# Fitting a nanobody to an ATPase

A tyrosine sits on a loop of our target, offering both an aromatic ring and a hydroxyl group. The target is an ATPase, or possibly one domain of it, and the binder is a 121-residue nanobody. Every structure here is a computed model, and every outcome is a prediction rather than a measurement.

Target sequence: MATTTKNRFYDYVQENLNKYVEVHSYFSSCPLYGEIIEADSLSITLCSRYIDESNPTLNETYTLYLPLSSIISIRTL

Starting nanobody: QWQLVESGGGLVQAGGSLRLSCTASGFTVSSNIMAWYRQTAGNEREWVAFITSGGRTDYAKSVKGRFTISRDNAKNTVYLQMNSLKPEDTAVYYCATSDDDVLFDEEDLYWGQGTPVTVSS

Predicted starting complex, target first:
Amino acid sequence: MATTTKNRFYDYVQENLNKYVEVHSYFSSCPLYGEIIEADSLSITLCSRYIDESNPTLNETYTLYLPLSSIISIRTL
Amino acid sequence: QWQLVESGGGLVQAGGSLRLSCTASGFTVSSNIMAWYRQTAGNEREWVAFITSGGRTDYAKSVKGRFTISRDNAKNTVYLQMNSLKPEDTAVYYCATSDDDVLFDEEDLYWGQGTPVTVSS
Repeated sequence: MATTTKNRFYDYVQENLNKYVEVHSYFSSCPLYGEIIEADSLSITLCSRYIDESNPTLNETYTLYLPLSSIISIRTL
Repeated sequence: QWQLVESGGGLVQAGGSLRLSCTASGFTVSSNIMAWYRQTAGNEREWVAFITSGGRTDYAKSVKGRFTISRDNAKNTVYLQMNSLKPEDTAVYYCATSDDDVLFDEEDLYWGQGTPVTVSS
């Protein structure tokens, strides 16, 4: 290939929509976890769930918006 | 064709040091994220350290403070300096890169052949 494509990350995200991932980001000292529910050329949206097995009424769902430029690593779980 | 060749592995006593090298061809190490992974028998490869194209580094908690990743652009080579080695550091060490400045799942990375490191107690 005469040029490397710097869009491999975008292709990866499109291929893995609706999958749970682990993300390391420049903006967080901890790994981030969630399902990729949306993505475009500039960002991904993760949907995370908190599950309290002892008391399900405490279960929570929340969304995180991550700029692609903030992401160091991403892997499916 | 992109290639990565690791070297510098061997047998060392606990508390000792080794420096691993990863020489690239087909691309420049300063243009891509470069990383070290390691693998023990029967386990998945484990991330150890990375250096981004901009020179930012980070390390797995198990090696932070003991290992240092660096690069020599003139030699197109990335290093892993491993100090204060422990028996649990015994593994085959792999150099990896991607088509981007992001580390992906292992099937989406470019890999070297690996260099074995044994740390005896």

Numbering runs sequentially along each chain, with no antibody scheme. Replacements are always in the binder, and each variant builds on the current lead, the best design so far.

## 1. Thr52Asn

Thr52 lies in CDR2 and has no contacts we can trust, since the starting nanobody cannot be placed reliably on the target. With Thr52Asn, predicted binding improves greatly over the start.

Asn52 hydrogen-bonds to the target's Tyr26, perhaps because its amide reaches farther than threonine's hydroxyl. This variant becomes the current lead.

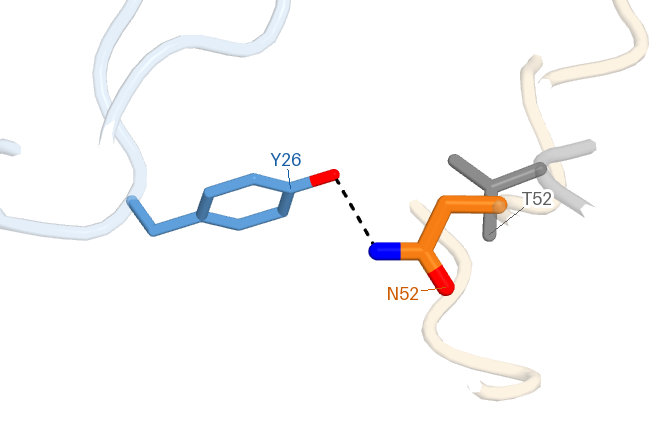
Thr52Asn beside target Tyr26, with the old side chain in gray, the new one in orange and the target in blue. Throughout, dashed lines are the polar contacts of just the one model drawn; only those that persist from model to model count as bonds in the text.

## 2. Asp100Ile and Phe104Tyr

In CDR3, Asp100 hydrogen-bonds to the backbone of target Phe9, while Phe104 nestles against target Arg8, Phe9, Tyr12 and Ile74. Together, the replacements render the binder less potent in the prediction, and the lead stands.

Ile100 trades the hydrogen bond for contact with target Phe9 and Leu68, and Tyr104 keeps only Tyr12. Binder Asp105 leaves Tyr12, touching target Thr76 and bonding backbone to backbone with Ile74. Neither replacement can be blamed alone.

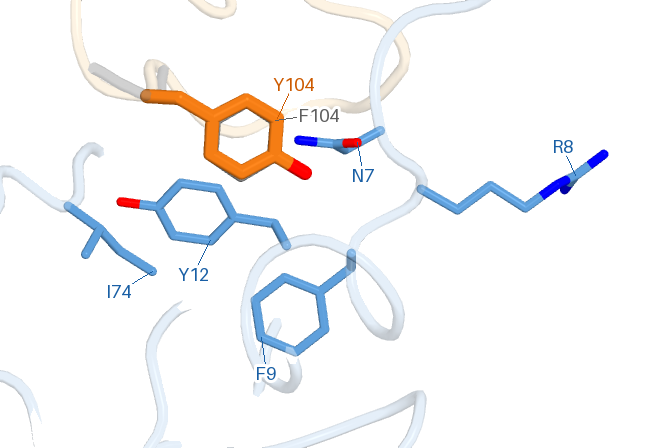
Phe104Tyr with target Asn7, Arg8, Phe9, Tyr12 and Ile74.

## 3. Val102Trp

Val102 in CDR3 rests against target Phe9, Ile71 and Ser73. Val102Trp is expected to weaken binding sharply, and it is dropped.

No dependable complex emerges. A space that suits valine probably cannot take an indole ring.

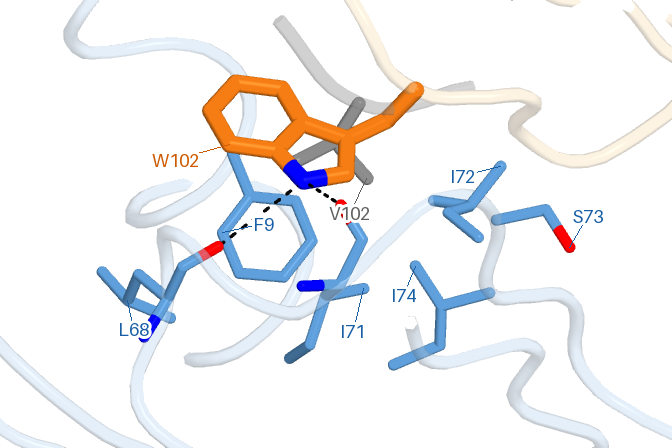
Val102Trp with target Phe9, Leu68 and Ile71 through Ile74.

## 4. Asn52Leu

Asn52 supplies the hydrogen bond to target Tyr26. The way I read the prediction, Asn52Leu is a large loss for binding, so asparagine stays.

Leu52 touches target Tyr26 and Ile72, and the nanobody shifts. Binder Trp47 meets target His24, and binder Asp100 moves its hydrogen bond from Phe9 to Thr5. Binder Phe50 and Val102 lose Tyr26 and Ser73, respectively. Leucine is about asparagine's size, which suggests that the polar amide helps set the orientation.

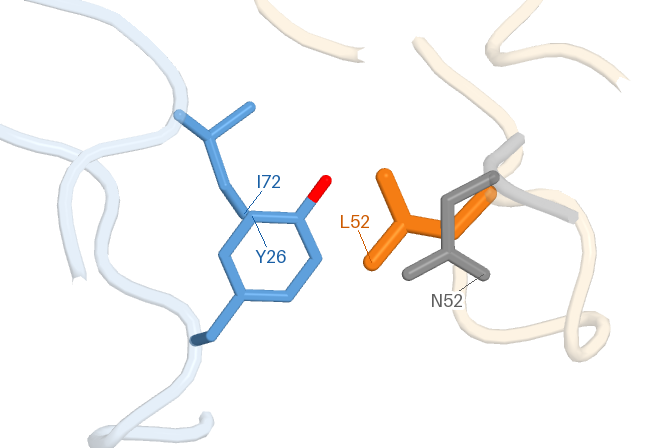
Asn52Leu near target Tyr26 and Ile72, with the old binder laid onto the new pose.

## 5. Asp100Trp

Asp100 hydrogen-bonds to the target backbone at Phe9. In the models, Asp100Trp appears to compromise binding severely, and the lead is unchanged.

The docking is too uncertain to interpret. A small polar residue may suit this spot better than a bulky hydrophobic one.

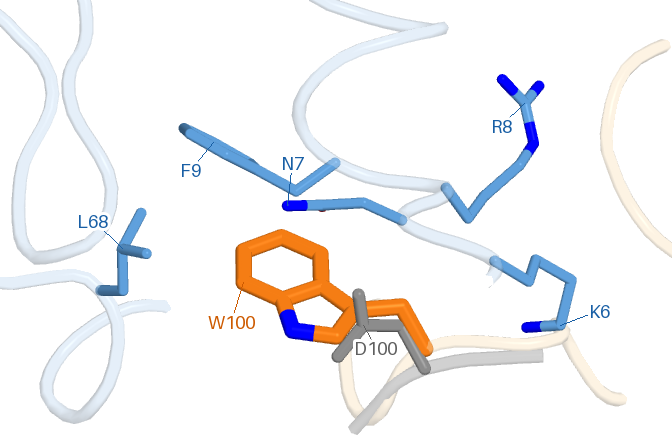
Asp100Trp with target Lys6 through Phe9 and Leu68.

## 6. Phe104Trp and Asp108Leu

Phe104 contacts target Arg8, Phe9, Tyr12 and Ile74, and Asp108, also in CDR3, forms a salt bridge with Arg8. This variant's computed binding is weaker than the current lead's, so it is set aside.

Trp104 keeps the same partners, but Leu108 touches target Tyr12 and cannot form the salt bridge. Binder Asp105 gains a backbone bond to Ile74, while binder Asp100 loses its bond to Phe9. The missing charge pair is a plausible cause, though it is not tested separately.

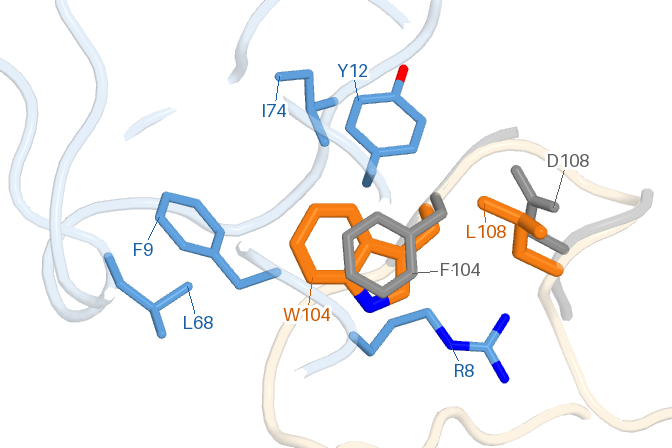
Phe104Trp and Asp108Leu with target Arg8, Phe9, Tyr12, Leu68 and Ile74.

## 7. Asp99Glu and Val102Gly

Asp99 in CDR3 leans on target Arg8, and Val102 on target Phe9, Ile71 and Ser73. With both replaced, predicted binding deteriorates steeply, and the lead stays.

The model offers no trustworthy arrangement. Glycine removes a hydrophobic side chain and may loosen the loop, but this variant alone cannot separate the replacements.

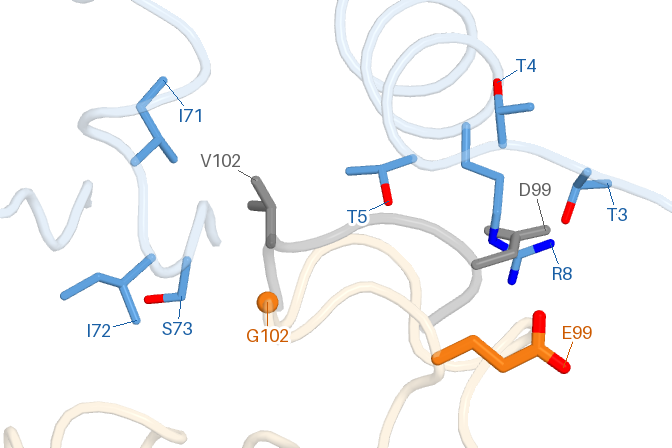
Asp99Glu and Val102Gly with target Thr3 through Thr5, Arg8 and Ile71 through Ser73.

## 8. Arg56Met

Arg56 in CDR2 lies against target Tyr26. Arg56Met makes the nanobody a less potent binder in the model and is not kept.

Met56 also lies against Tyr26, so the contacts do not explain the decline.

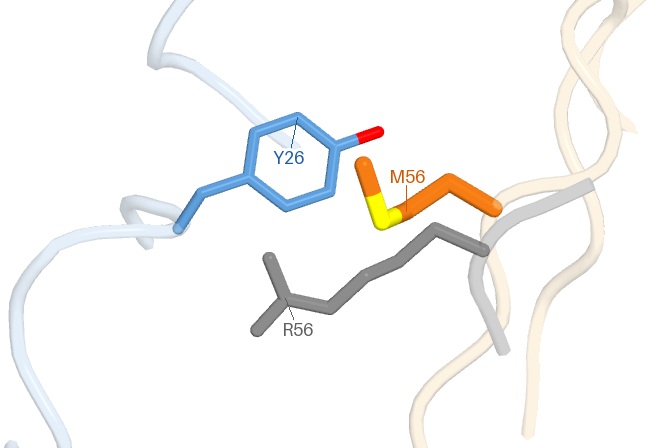
Arg56Met beside target Tyr26.

## 9. Asp99Glu

Asp99, which contacts target Arg8, now changes on its own. Asp99Glu is expected to improve binding, and this variant becomes the current lead.

Glu99 only grazes target Lys6 and Arg8. Its longer side chain may place the negative charge more favorably near these basic residues. The result also points to Val102Gly as the likely trouble in variant 7.

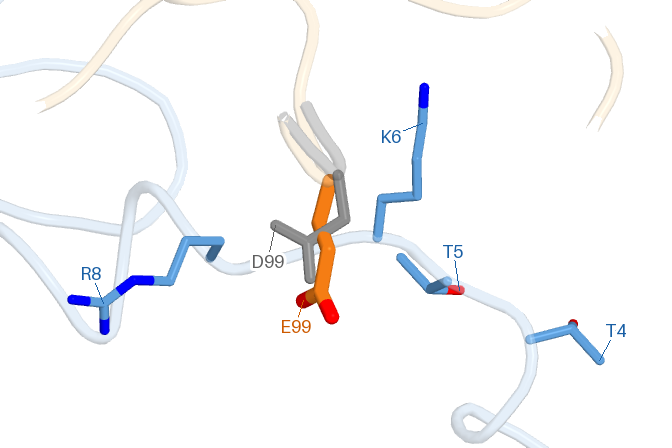
Asp99Glu with target Thr4, Thr5, Lys6 and Arg8.

## 10. Glu99Arg

Glu99 sits at the fringe of target Lys6 and Arg8. As I see the modelled result, Glu99Arg is a heavy loss for binding, so glutamate remains.

The nanobody no longer docks convincingly. Repulsion between positive charges is the likely reason, consistent with both acidic residues faring better here.

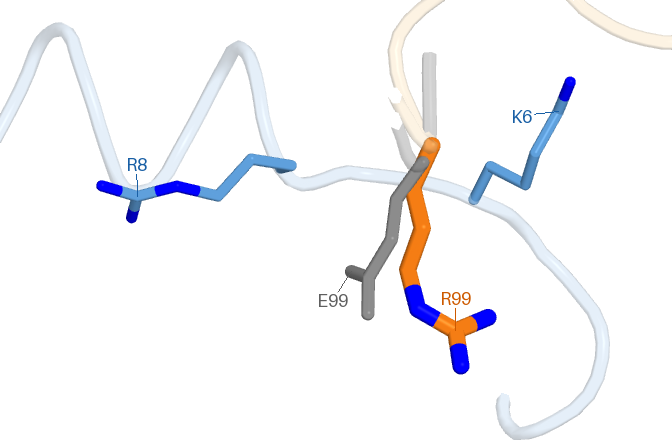
Glu99Arg near target Lys6 and Arg8, with the variant laid onto the earlier design's pose.

## 11. Phe50Ser and Phe104Tyr

Phe50 in CDR2 touches target Tyr26 and Ile72, while Phe104 sits among target Arg8, Phe9, Tyr12 and Ile74. By the calculation, the pair appears to boost binding, and both replacements join the current lead.

Ser50 merely brushes Ile72. Tyr104 keeps all the ring's partners and adds a hydrogen bond to the Phe9 backbone. Binder Arg56 gains a hydrogen bond to the Tyr26 backbone, and binder Asp58 reaches Ile72. Serine may let CDR2 settle while tyrosine secures CDR3, but the credit belongs to the pair, especially as Phe104Tyr was also part of the poorer variant 2.

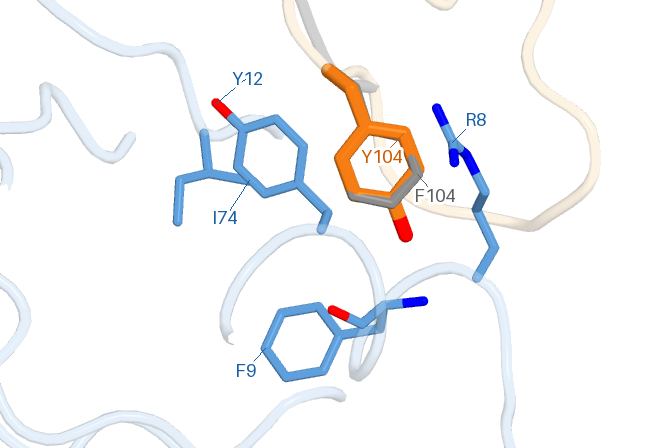
Phe104Tyr with target Arg8, Phe9, Tyr12 and Ile74.

## 12. Arg56Met

Arg56 now both touches target Tyr26 and hydrogen-bonds to its backbone. In this setting, the Arg56Met variant's predicted binding is about on par with that of the current lead, which is retained.

Met56 keeps the contact without the hydrogen bond. The same replacement hurt in variant 8, so its effect seems to depend on context, in a way the contacts do not reveal.

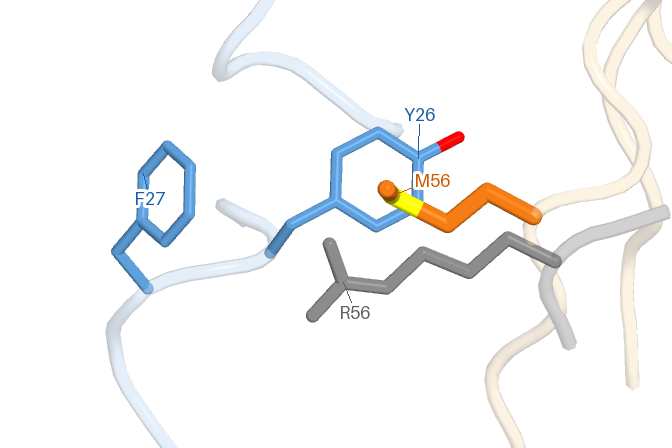
Arg56Met with target Tyr26 and Phe27.

## 13. Leu103Met and Asp105Leu

In CDR3, Leu103 pairs its backbone with those of target Ile72 and Ile74 and touches Ser73. Asp105 hydrogen-bonds to target Tyr12 and Thr76, including the latter's backbone, and rests against Tyr12 and Arg75. With both replaced, computed binding falls far below the current lead's, and the variant is discarded.

There is no reliable complex to inspect. Leucine cannot reproduce aspartate's side-chain hydrogen bonds, which may explain the loss, although Met103 could contribute.

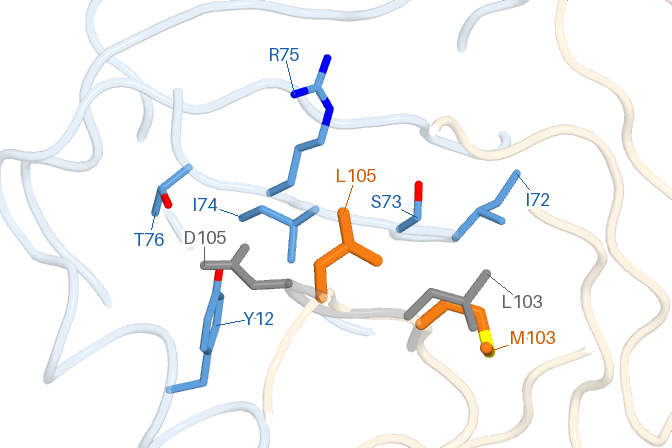
Leu103Met and Asp105Leu with target Tyr12 and Ile72 through Thr76.

## 14. Leu103Val

Leu103 runs along the target strand from Ile72 to Ile74. Leu103Val lowers the binder's predicted potency, so leucine stays.

Val103 preserves the backbone bonds and the contact with target Ser73, leaving the decline unexplained.

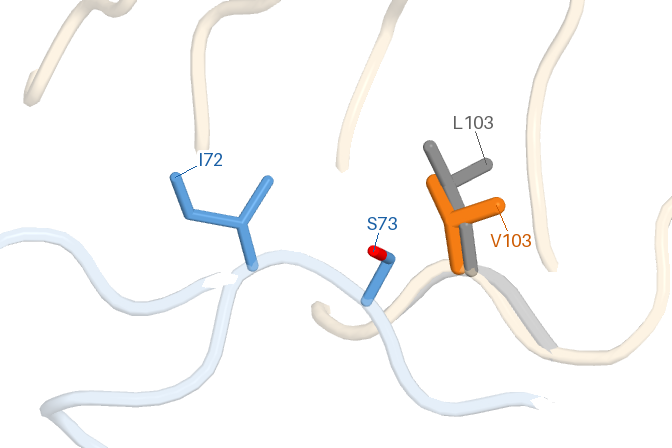
Leu103Val with target Ile72 and Ser73.

## 15. Tyr104Met

Tyr104 contacts target Arg8, Phe9, Tyr12 and Ile74 and hydrogen-bonds to the Phe9 backbone. Tyr104Met is expected to weaken binding and is not adopted.

Met104 loses Ile74 and the hydrogen bond. Binder Glu44 gains a salt bridge to target Arg75, and binder Trp47 and Val102 pick up His24 and Phe9, respectively, without making up the difference. A rigid ring probably spans the target's helix and strand better than a flexible chain.

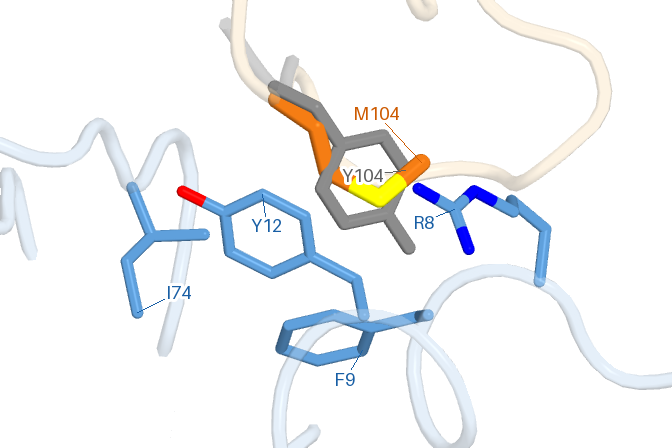
Tyr104Met with target Arg8, Phe9, Tyr12 and Ile74.

## 16. Arg56Val

Arg56 lies on target Tyr26 and bonds to its backbone. To my eye, Arg56Val is essentially a non-event for predicted binding, and the lead keeps arginine.

Like methionine, valine touches Tyr26 without the hydrogen bond, suggesting that this bond adds little here.

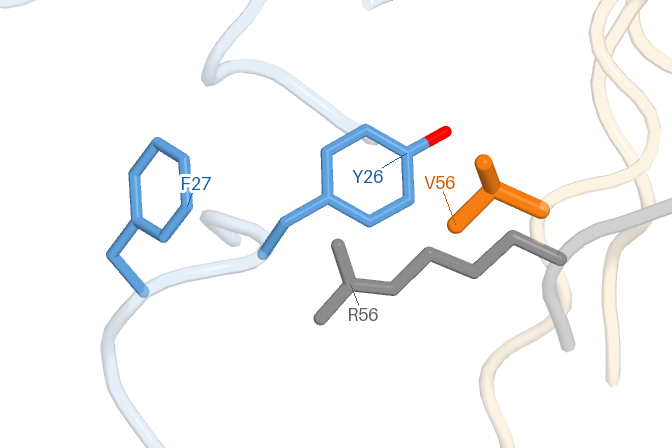
Arg56Val with target Tyr26 and Phe27.

## What this target wants from a binder

The best design is variant 11, carrying Phe50Ser, Thr52Asn, Asp99Glu and Phe104Tyr. It is predicted to bind far better than the start, and its interface is modelled with confidence.

Final nanobody: QWQLVESGGGLVQAGGSLRLSCTASGFTVSSNIMAWYRQTAGNEREWVASINSGGRTDYAKSVKGRFTISRDNAKNTVYLQMNSLKPEDTAVYYCATSEDDVLYDEEDLYWGQGTPVTVSS

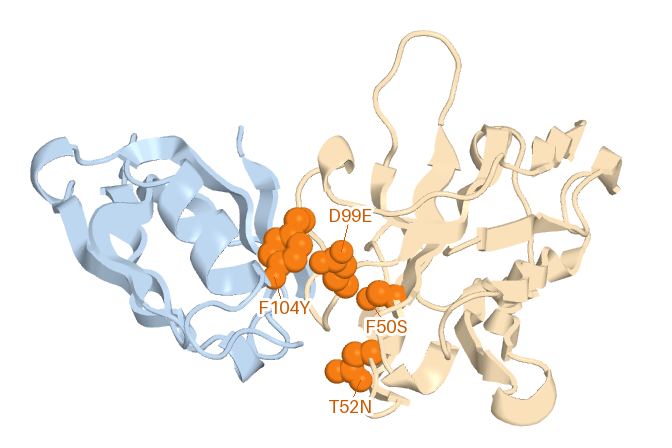
The final complex, with the target in pale blue, the binder in pale orange and side chains that differ from the start as orange spheres.

The predictions favor a CDR3 that pairs with the target strand at Ile72 and Ile74 while covering the helix bearing Arg8, Phe9 and Tyr12. On the binder, that means a compact valine at 102, leucine rather than valine at 103, and an aromatic ring at 104, with Tyr104 alongside Ser50 the best combination seen. Acidic residues surround this core: binder Glu99 lies near target Lys6 and Arg8, Asp105 bonds to target Tyr12 and Thr76, and Asp108 pairs with target Arg8. The case for Asp105 and Asp108 rests on their contacts and on paired replacements.

In CDR2, the models favor asparagine at 52 to hydrogen-bond with target Tyr26. Binder Asp58 rests on target Ile72, and position 56 accepts arginine, methionine or valine in the final setting.

The predictions argue against tryptophan at binder positions 100 or 102, positive charge at 99, leucine at 52 and methionine at 104. More tentatively, they also discourage glycine at 102 and hydrophobic side chains in place of the aspartates at 105 and 108.